# Fitting a nanobody to the helical face of the eIF4G1 MI domain

How does a binder cover a surface made mostly of aromatic and aliphatic side chains, with acidic groups at its rim? It has to bury the nonpolar area while leaving polar groups either paired or in water. This is the problem posed by our site on the MI domain of rabbit eukaryotic translation initiation factor 4 gamma 1 (eIF4G1).

Target sequence: ELEKKSKAIIEEYLHLNDMKEAVQCVQELASPSLLFIFVRHGIESTLERSAIARERMGQLLHQLLCAGHLSTAQYYQGLYEILELAEDMEIDIPHVWLYLAELVTPIMQEGGVPMGELFREIT

Starting nanobody (VHH): EVQLVESGGGLVQPGGSLTLSCAASGFTYVILIIAWYRQAPGKKRELVAYIILGVVTGLMDSVKGRFTISRDNAKNSVYLQMNSLRAEDTAVYYCAKLRPFSFKLGEEGFGYWGQGTLVTVSS

The structures and the effects on binding are computed predictions, plausible but unmeasured. Residues are numbered sequentially along each chain, without an antibody numbering scheme. Each step mutates the baseline, meaning the best design so far, and is compared with it.

## CDR1, CDR3 and the target's tyrosines

Step 1. Following Ile31Met, predicted binding to the target is greatly reduced. Ile31 in CDR1 only grazes target Tyr80, yet with methionine the nanobody can no longer be placed reliably. So light a contact does not explain the loss, though the branched isoleucine may help shape the loop. Ile31 stays.

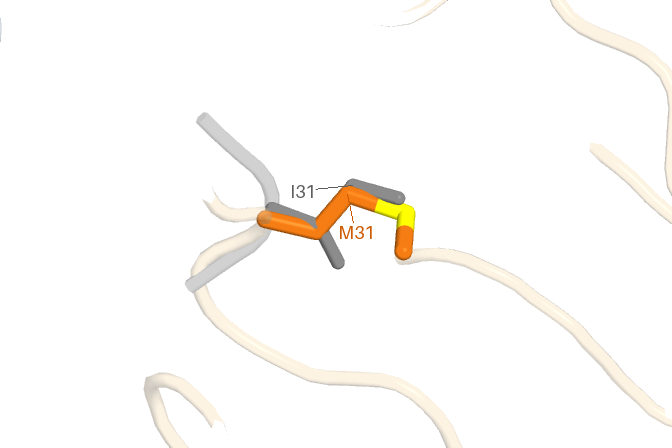
Ile31Met, with no target residue near enough to draw; close-ups show the old side chain in gray, the new one in orange and target residues in blue. Here and below, any dashes link polar atoms that lie close in one sampled model; a bond that most other predictions lack is treated as absent in the text.

Step 2. A combined change is made to the binder: Val30Tyr + Leu59Tyr + Phe101Glu. The predicted outcome for binding is a decline. In CDR1, Tyr30 still touches target Trp97 and reaches Leu83, but the backbone hydrogen bond that Val30 makes to target Tyr80 is gone. Position 59 in CDR2 loses a faint contact with target Phe119, while Glu101 in CDR3 lies against target Ala73 and Tyr76, as the phenylalanine does. The pose also shifts. The lost hydrogen bond is a possible cause, but no single mutation can be blamed, and the set is dropped.

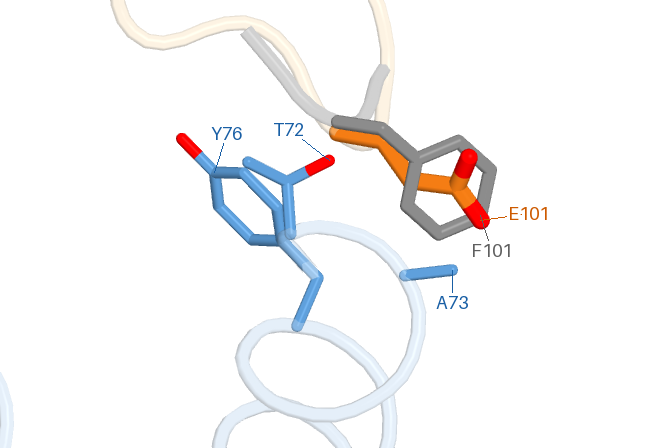
Phe101Glu beside target Thr72, Ala73 and Tyr76.

Step 3. In modelled binding, the Tyr29Arg + Leu32Val + Phe103Leu variant is improved. Arg29 in CDR1 keeps the packing against target Tyr80 and adds a salt bridge to Glu84, a natural role for a long chain with a positive tip. Position 32 trades target Tyr76 and Val104 for Tyr80. In CDR3, Leu103 occupies the same largely nonpolar pocket as phenylalanine, lined by target Leu65, Thr72, Tyr75, Tyr76, Ile107 and Met108. The credit cannot be divided, and all three mutations enter the baseline.

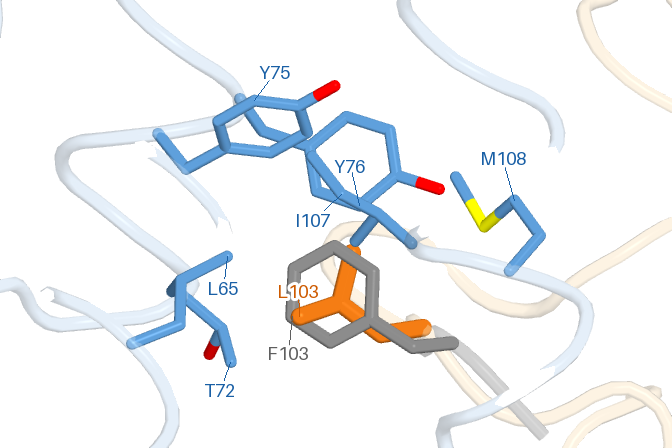
Phe103Leu among target Leu65, Thr72, Tyr75, Tyr76, Ile107 and Met108.

## CDR3 on either side of the pocket

Step 4. Following Leu105Ile, computed binding is essentially unaltered. Leu105 touches target Met108 and Val113. In a shifted pose, isoleucine meets target Met108, Gln109, Glu110, Met115 and Leu118, and its backbone hydrogen-bonds to that of Gln109. However, CDR1 loses the Arg29 salt bridge and the Val30 hydrogen bond, so gains at one loop may be paid for at another. Leu105 stays.

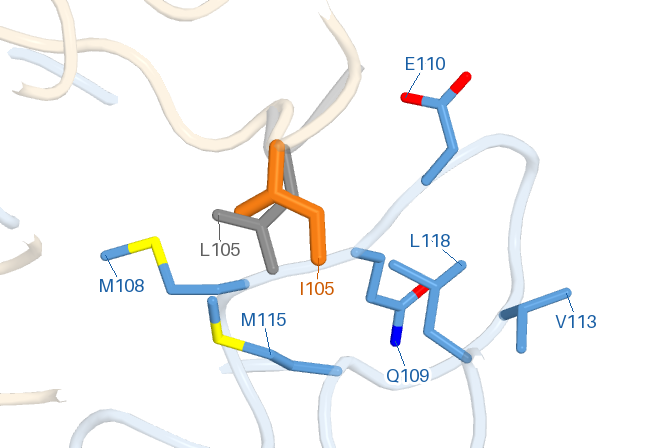
Leu105Ile with target Met108, Gln109, Glu110, Val113, Met115 and Leu118.

Step 5. One change is made to the binder: Phe101Glu, now alone. The expected outcome for binding is a slight improvement. The phenyl ring rests on target Ala73 and Tyr76, whereas glutamate only brushes Thr72 and Tyr76. The pose shifts, and CDR2 loses hydrogen bonds to target Glu121 and Thr123. These contacts do not explain the gain, but they suggest that the ring is dispensable. Glu101 is carried forward, showing that a mutation from a losing set can help in another context.

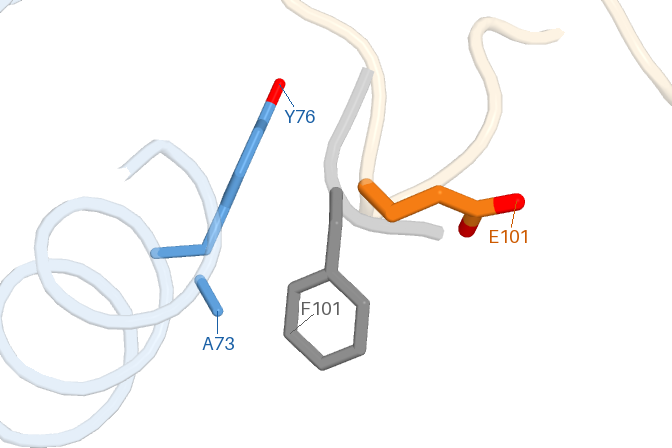
Phe101Glu next to target Ala73 and Tyr76.

## CDR2 and the helix bearing target Trp97 and Ala101

Step 6. In predicted binding, the Ile52Leu variant is improved. Isoleucine contacts target Ala101, Val104 and Thr105, while leucine, in a shifted pose, keeps only Ala101. The two are isomers, so shape is the likely difference: moving the branch away from the backbone may let CDR2 settle more comfortably on the helix. A shorter list of contacts need not mean a poorer fit. Leu52 joins the baseline.

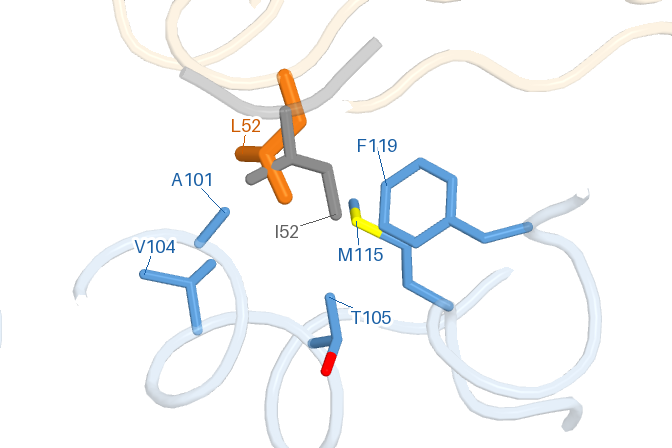
Ile52Leu with target Ala101, Val104, Thr105, Met115 and Phe119.

Step 7. Following Val55Trp, modelled binding is sharply reduced. Val55 sits against target Trp97, and with tryptophan in its place no dependable arrangement of the complex emerges. An indole is hydrophobic too, but it is probably too large for a position that valine suits. Val55 stays.

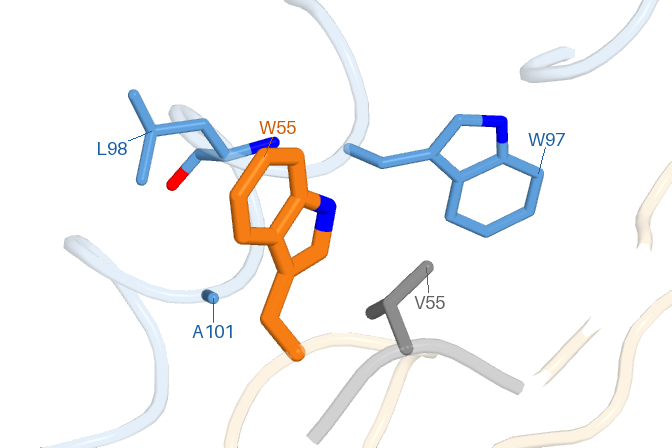
Val55Trp near target Trp97, Leu98 and Ala101.

## The central face, from target Tyr76 to Met115

Step 8. A change is made in CDR3: Ser102Trp. The computed outcome for binding is a decline. Both residues hydrogen-bond to target Tyr76 through their backbone, so the differences lie elsewhere. CDR2 gains contacts with target Thr123, but binder Arg29 loses its salt bridge, Val32 leaves target Tyr80, and binder Leu98 leaves target Met108. Accommodating the indole may disturb the neighbouring loops. Ser102 is retained.

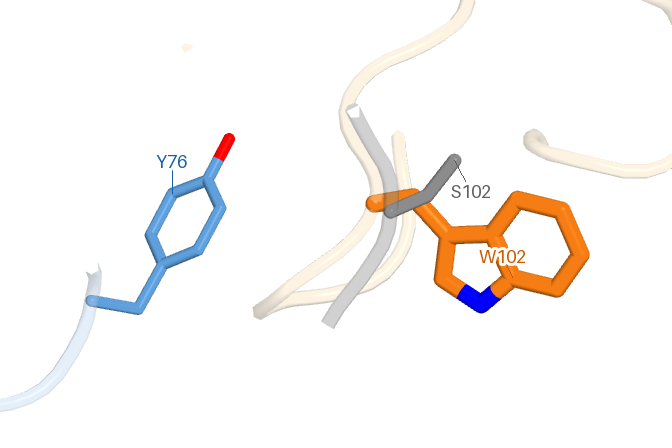
Ser102Trp beside target Tyr76.

Step 9. In expected binding, the Ile33Val + Leu52Val + Pro100Ala variant is about unchanged. All three side chains become smaller. Position 33 in CDR1 moves from target Met115 to Met108, position 52 still touches target Ala101, and position 100 in CDR3 still skims target Tyr76 and Tyr80. Binder Tyr50 gains a hydrogen bond to target Gln109, while Leu103 loses its backbone bond to that residue and the Arg29 salt bridge opens. The exchanges seem to balance, and the baseline stands.

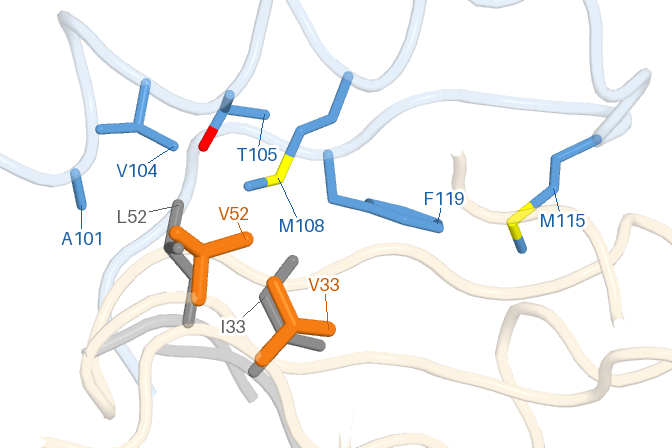
Leu52Val and Ile33Val with target Ala101, Val104, Thr105, Met108, Met115 and Phe119.

Step 10. Following Ser102Tyr, predicted binding is much the same. The backbone bond to target Tyr76 persists, binder Ile33 swaps target Met115 for Met108, and binder Val32 and Val56 lose packing contacts. Position 102 can therefore hold an aromatic ring, and the trouble with tryptophan may be its larger, fused shape. Serine remains in the baseline.

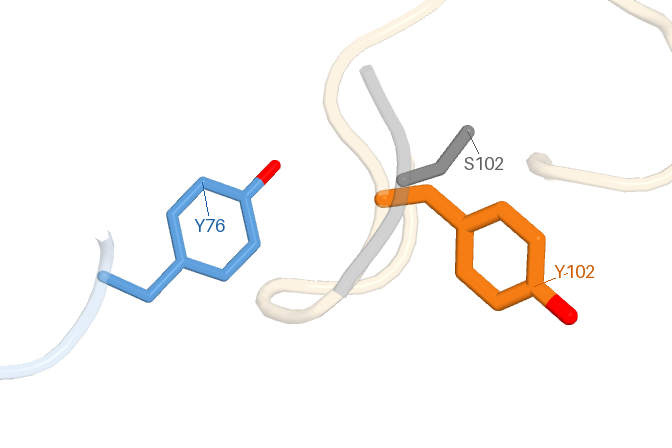
Ser102Tyr beside target Tyr76.

Step 11. Another change is made in CDR3: Leu105Met. The modelled outcome for binding is no appreciable change. Like leucine, methionine lies against target Gln109, Glu110 and Met115 and pairs its backbone with that of Gln109. Taken with the isoleucine variant, this suggests that several medium-sized nonpolar side chains serve equally well. Leu105 is kept.

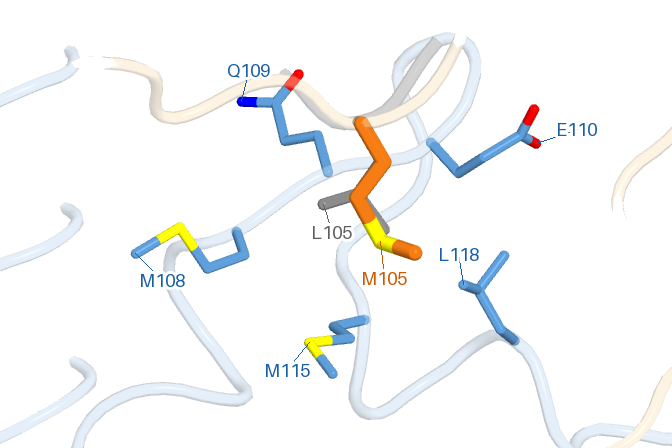
Leu105Met with target Met108, Gln109, Glu110, Met115 and Leu118.

Step 12. In computed binding, the Leu52Phe variant is severely impaired. Where leucine touches target Ala101, the ring also reaches Val104, Met115 and Leu118. But the pose shifts, and CDR1 loses the salt bridge to target Glu84, the backbone bond to Tyr80 and the packing of binder Val32. The ring probably acts as a wedge, gaining local contact at the expense of the overall fit. Leu52 stays.

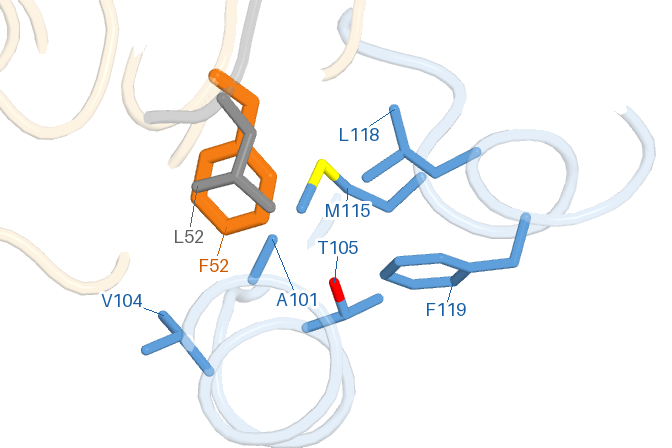
Leu52Phe among target Ala101, Val104, Thr105, Met115, Leu118 and Phe119.

## The flanks of CDR2 and CDR3

Step 13. Following Leu59Tyr alone, expected binding is practically unaltered. Leu59 has no lasting contact with the target, whereas tyrosine reaches target Glu121, and framework Leu47 picks up target Phe119. Contact with an exposed loop glutamate may bury too little to matter. The mutation is not adopted.

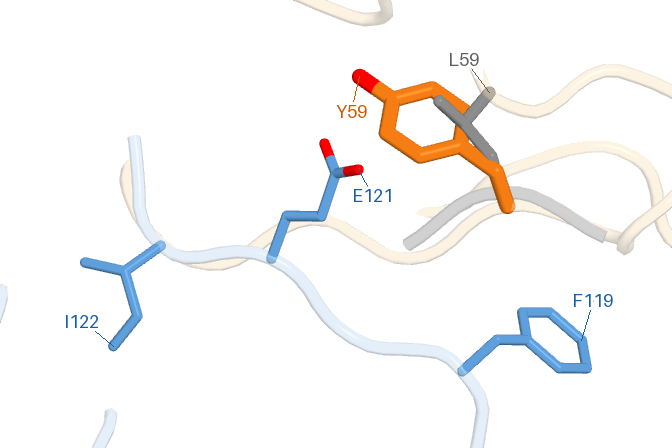
Leu59Tyr near target Phe119, Glu121 and Ile122.

Step 14. A change is made to the binder: Glu101Leu. The predicted outcome for binding is no real change. Glutamate barely reaches the target, and leucine restores packing against target Ala73 and Tyr76 while other nonpolar contacts reshuffle. Neither leucine nor phenylalanine outperforms glutamate, so covering this patch appears to be worth little. Glu101 remains.

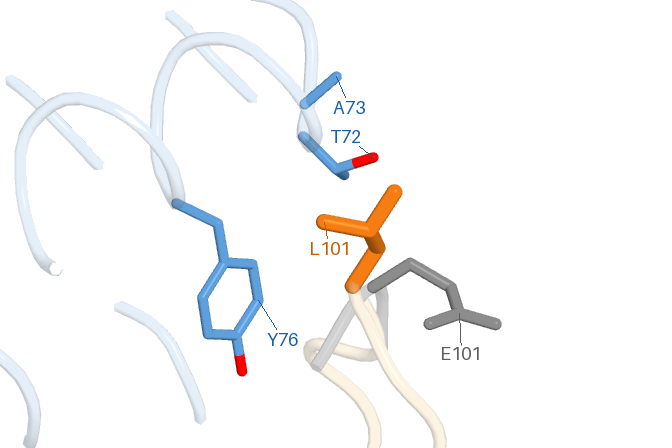
Glu101Leu beside target Thr72, Ala73 and Tyr76.

Step 15. In modelled binding, the Pro100Leu variant is roughly unchanged. Proline lightly touches target Tyr76 and Tyr80, while leucine rests more fully on Tyr80. Binder Leu59 and Lys64 also gain contacts around target Glu121 and Ile122. Why these additions bring no benefit is unclear, and Pro100 stays.

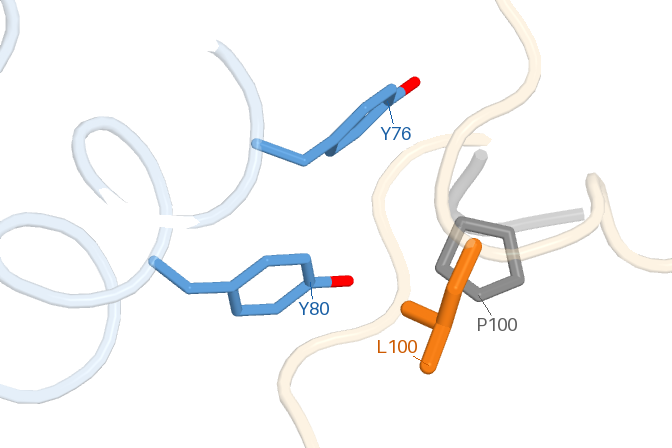
Pro100Leu with target Tyr76 and Tyr80.

Step 16. Following Gly106Asn, predicted binding is enhanced. Glycine just grazes target Glu110, and asparagine makes no consistent target contact, although binder Ile33 gains target Met108. That contact also appears in variants that do not improve, so it is a poor explanation. Replacing a flexible glycine may instead steady CDR3. Asn106 is carried forward.

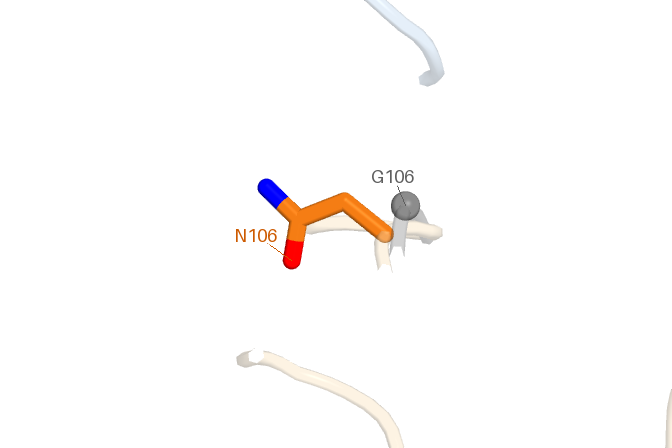
Gly106Asn, with no target residue close enough to be drawn.

## The interface as a whole

The best design carries Tyr29Arg + Leu32Val + Ile52Leu + Phe101Glu + Phe103Leu + Gly106Asn. It is predicted to bind far better than the start, and its interface is modelled with confidence.

Final sequence: EVQLVESGGGLVQPGGSLTLSCAASGFTRVIVIIAWYRQAPGKKRELVAYILLGVVTGLMDSVKGRFTISRDNAKNSVYLQMNSLRAEDTAVYYCAKLRPESLKLNEEGFGYWGQGTLVTVSS

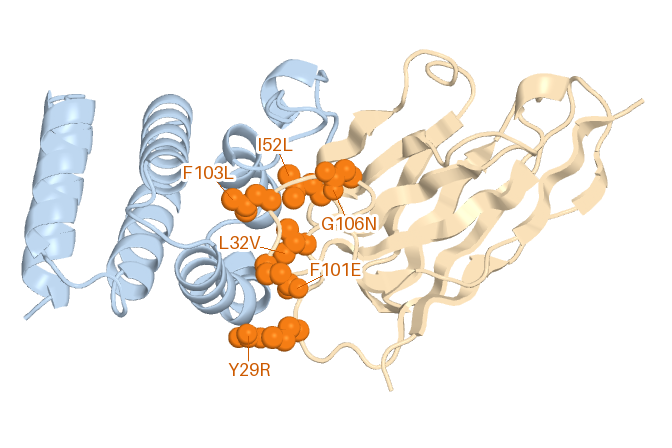
The whole final complex, with the target in pale blue, the binder in pale orange and the side chains that differ from the start as orange spheres.

The predictions favor a core of modestly sized aliphatic side chains. In CDR3, Leu103 fills the pocket beside target Tyr76, and a medium nonpolar residue at 105 covers target Met108 and Met115, with both backbones bonding to target Gln109. In CDR2, Leu52, Leu53, Val55 and Val56 cover the target helix from Trp97 to Val104, while Tyr50 lies on target Met115 and Phe119.

Around this core, the backbones of binder Val30 and Ser102 bond to target Tyr80 and Tyr76, respectively. Binder Arg29 complements target Glu84, although some variants lose that bridge at no net predicted cost. Polar residues suit binder positions 101 and 106, despite making little direct contact.

The predictions disfavor phenylalanine at binder position 52, tryptophan at 55 or 102, and methionine at 31, and they give no reward for extra packing at 59, 100 or 101. What they favor on this target is a set of side chains compact enough to let all three loops sit on the helices together.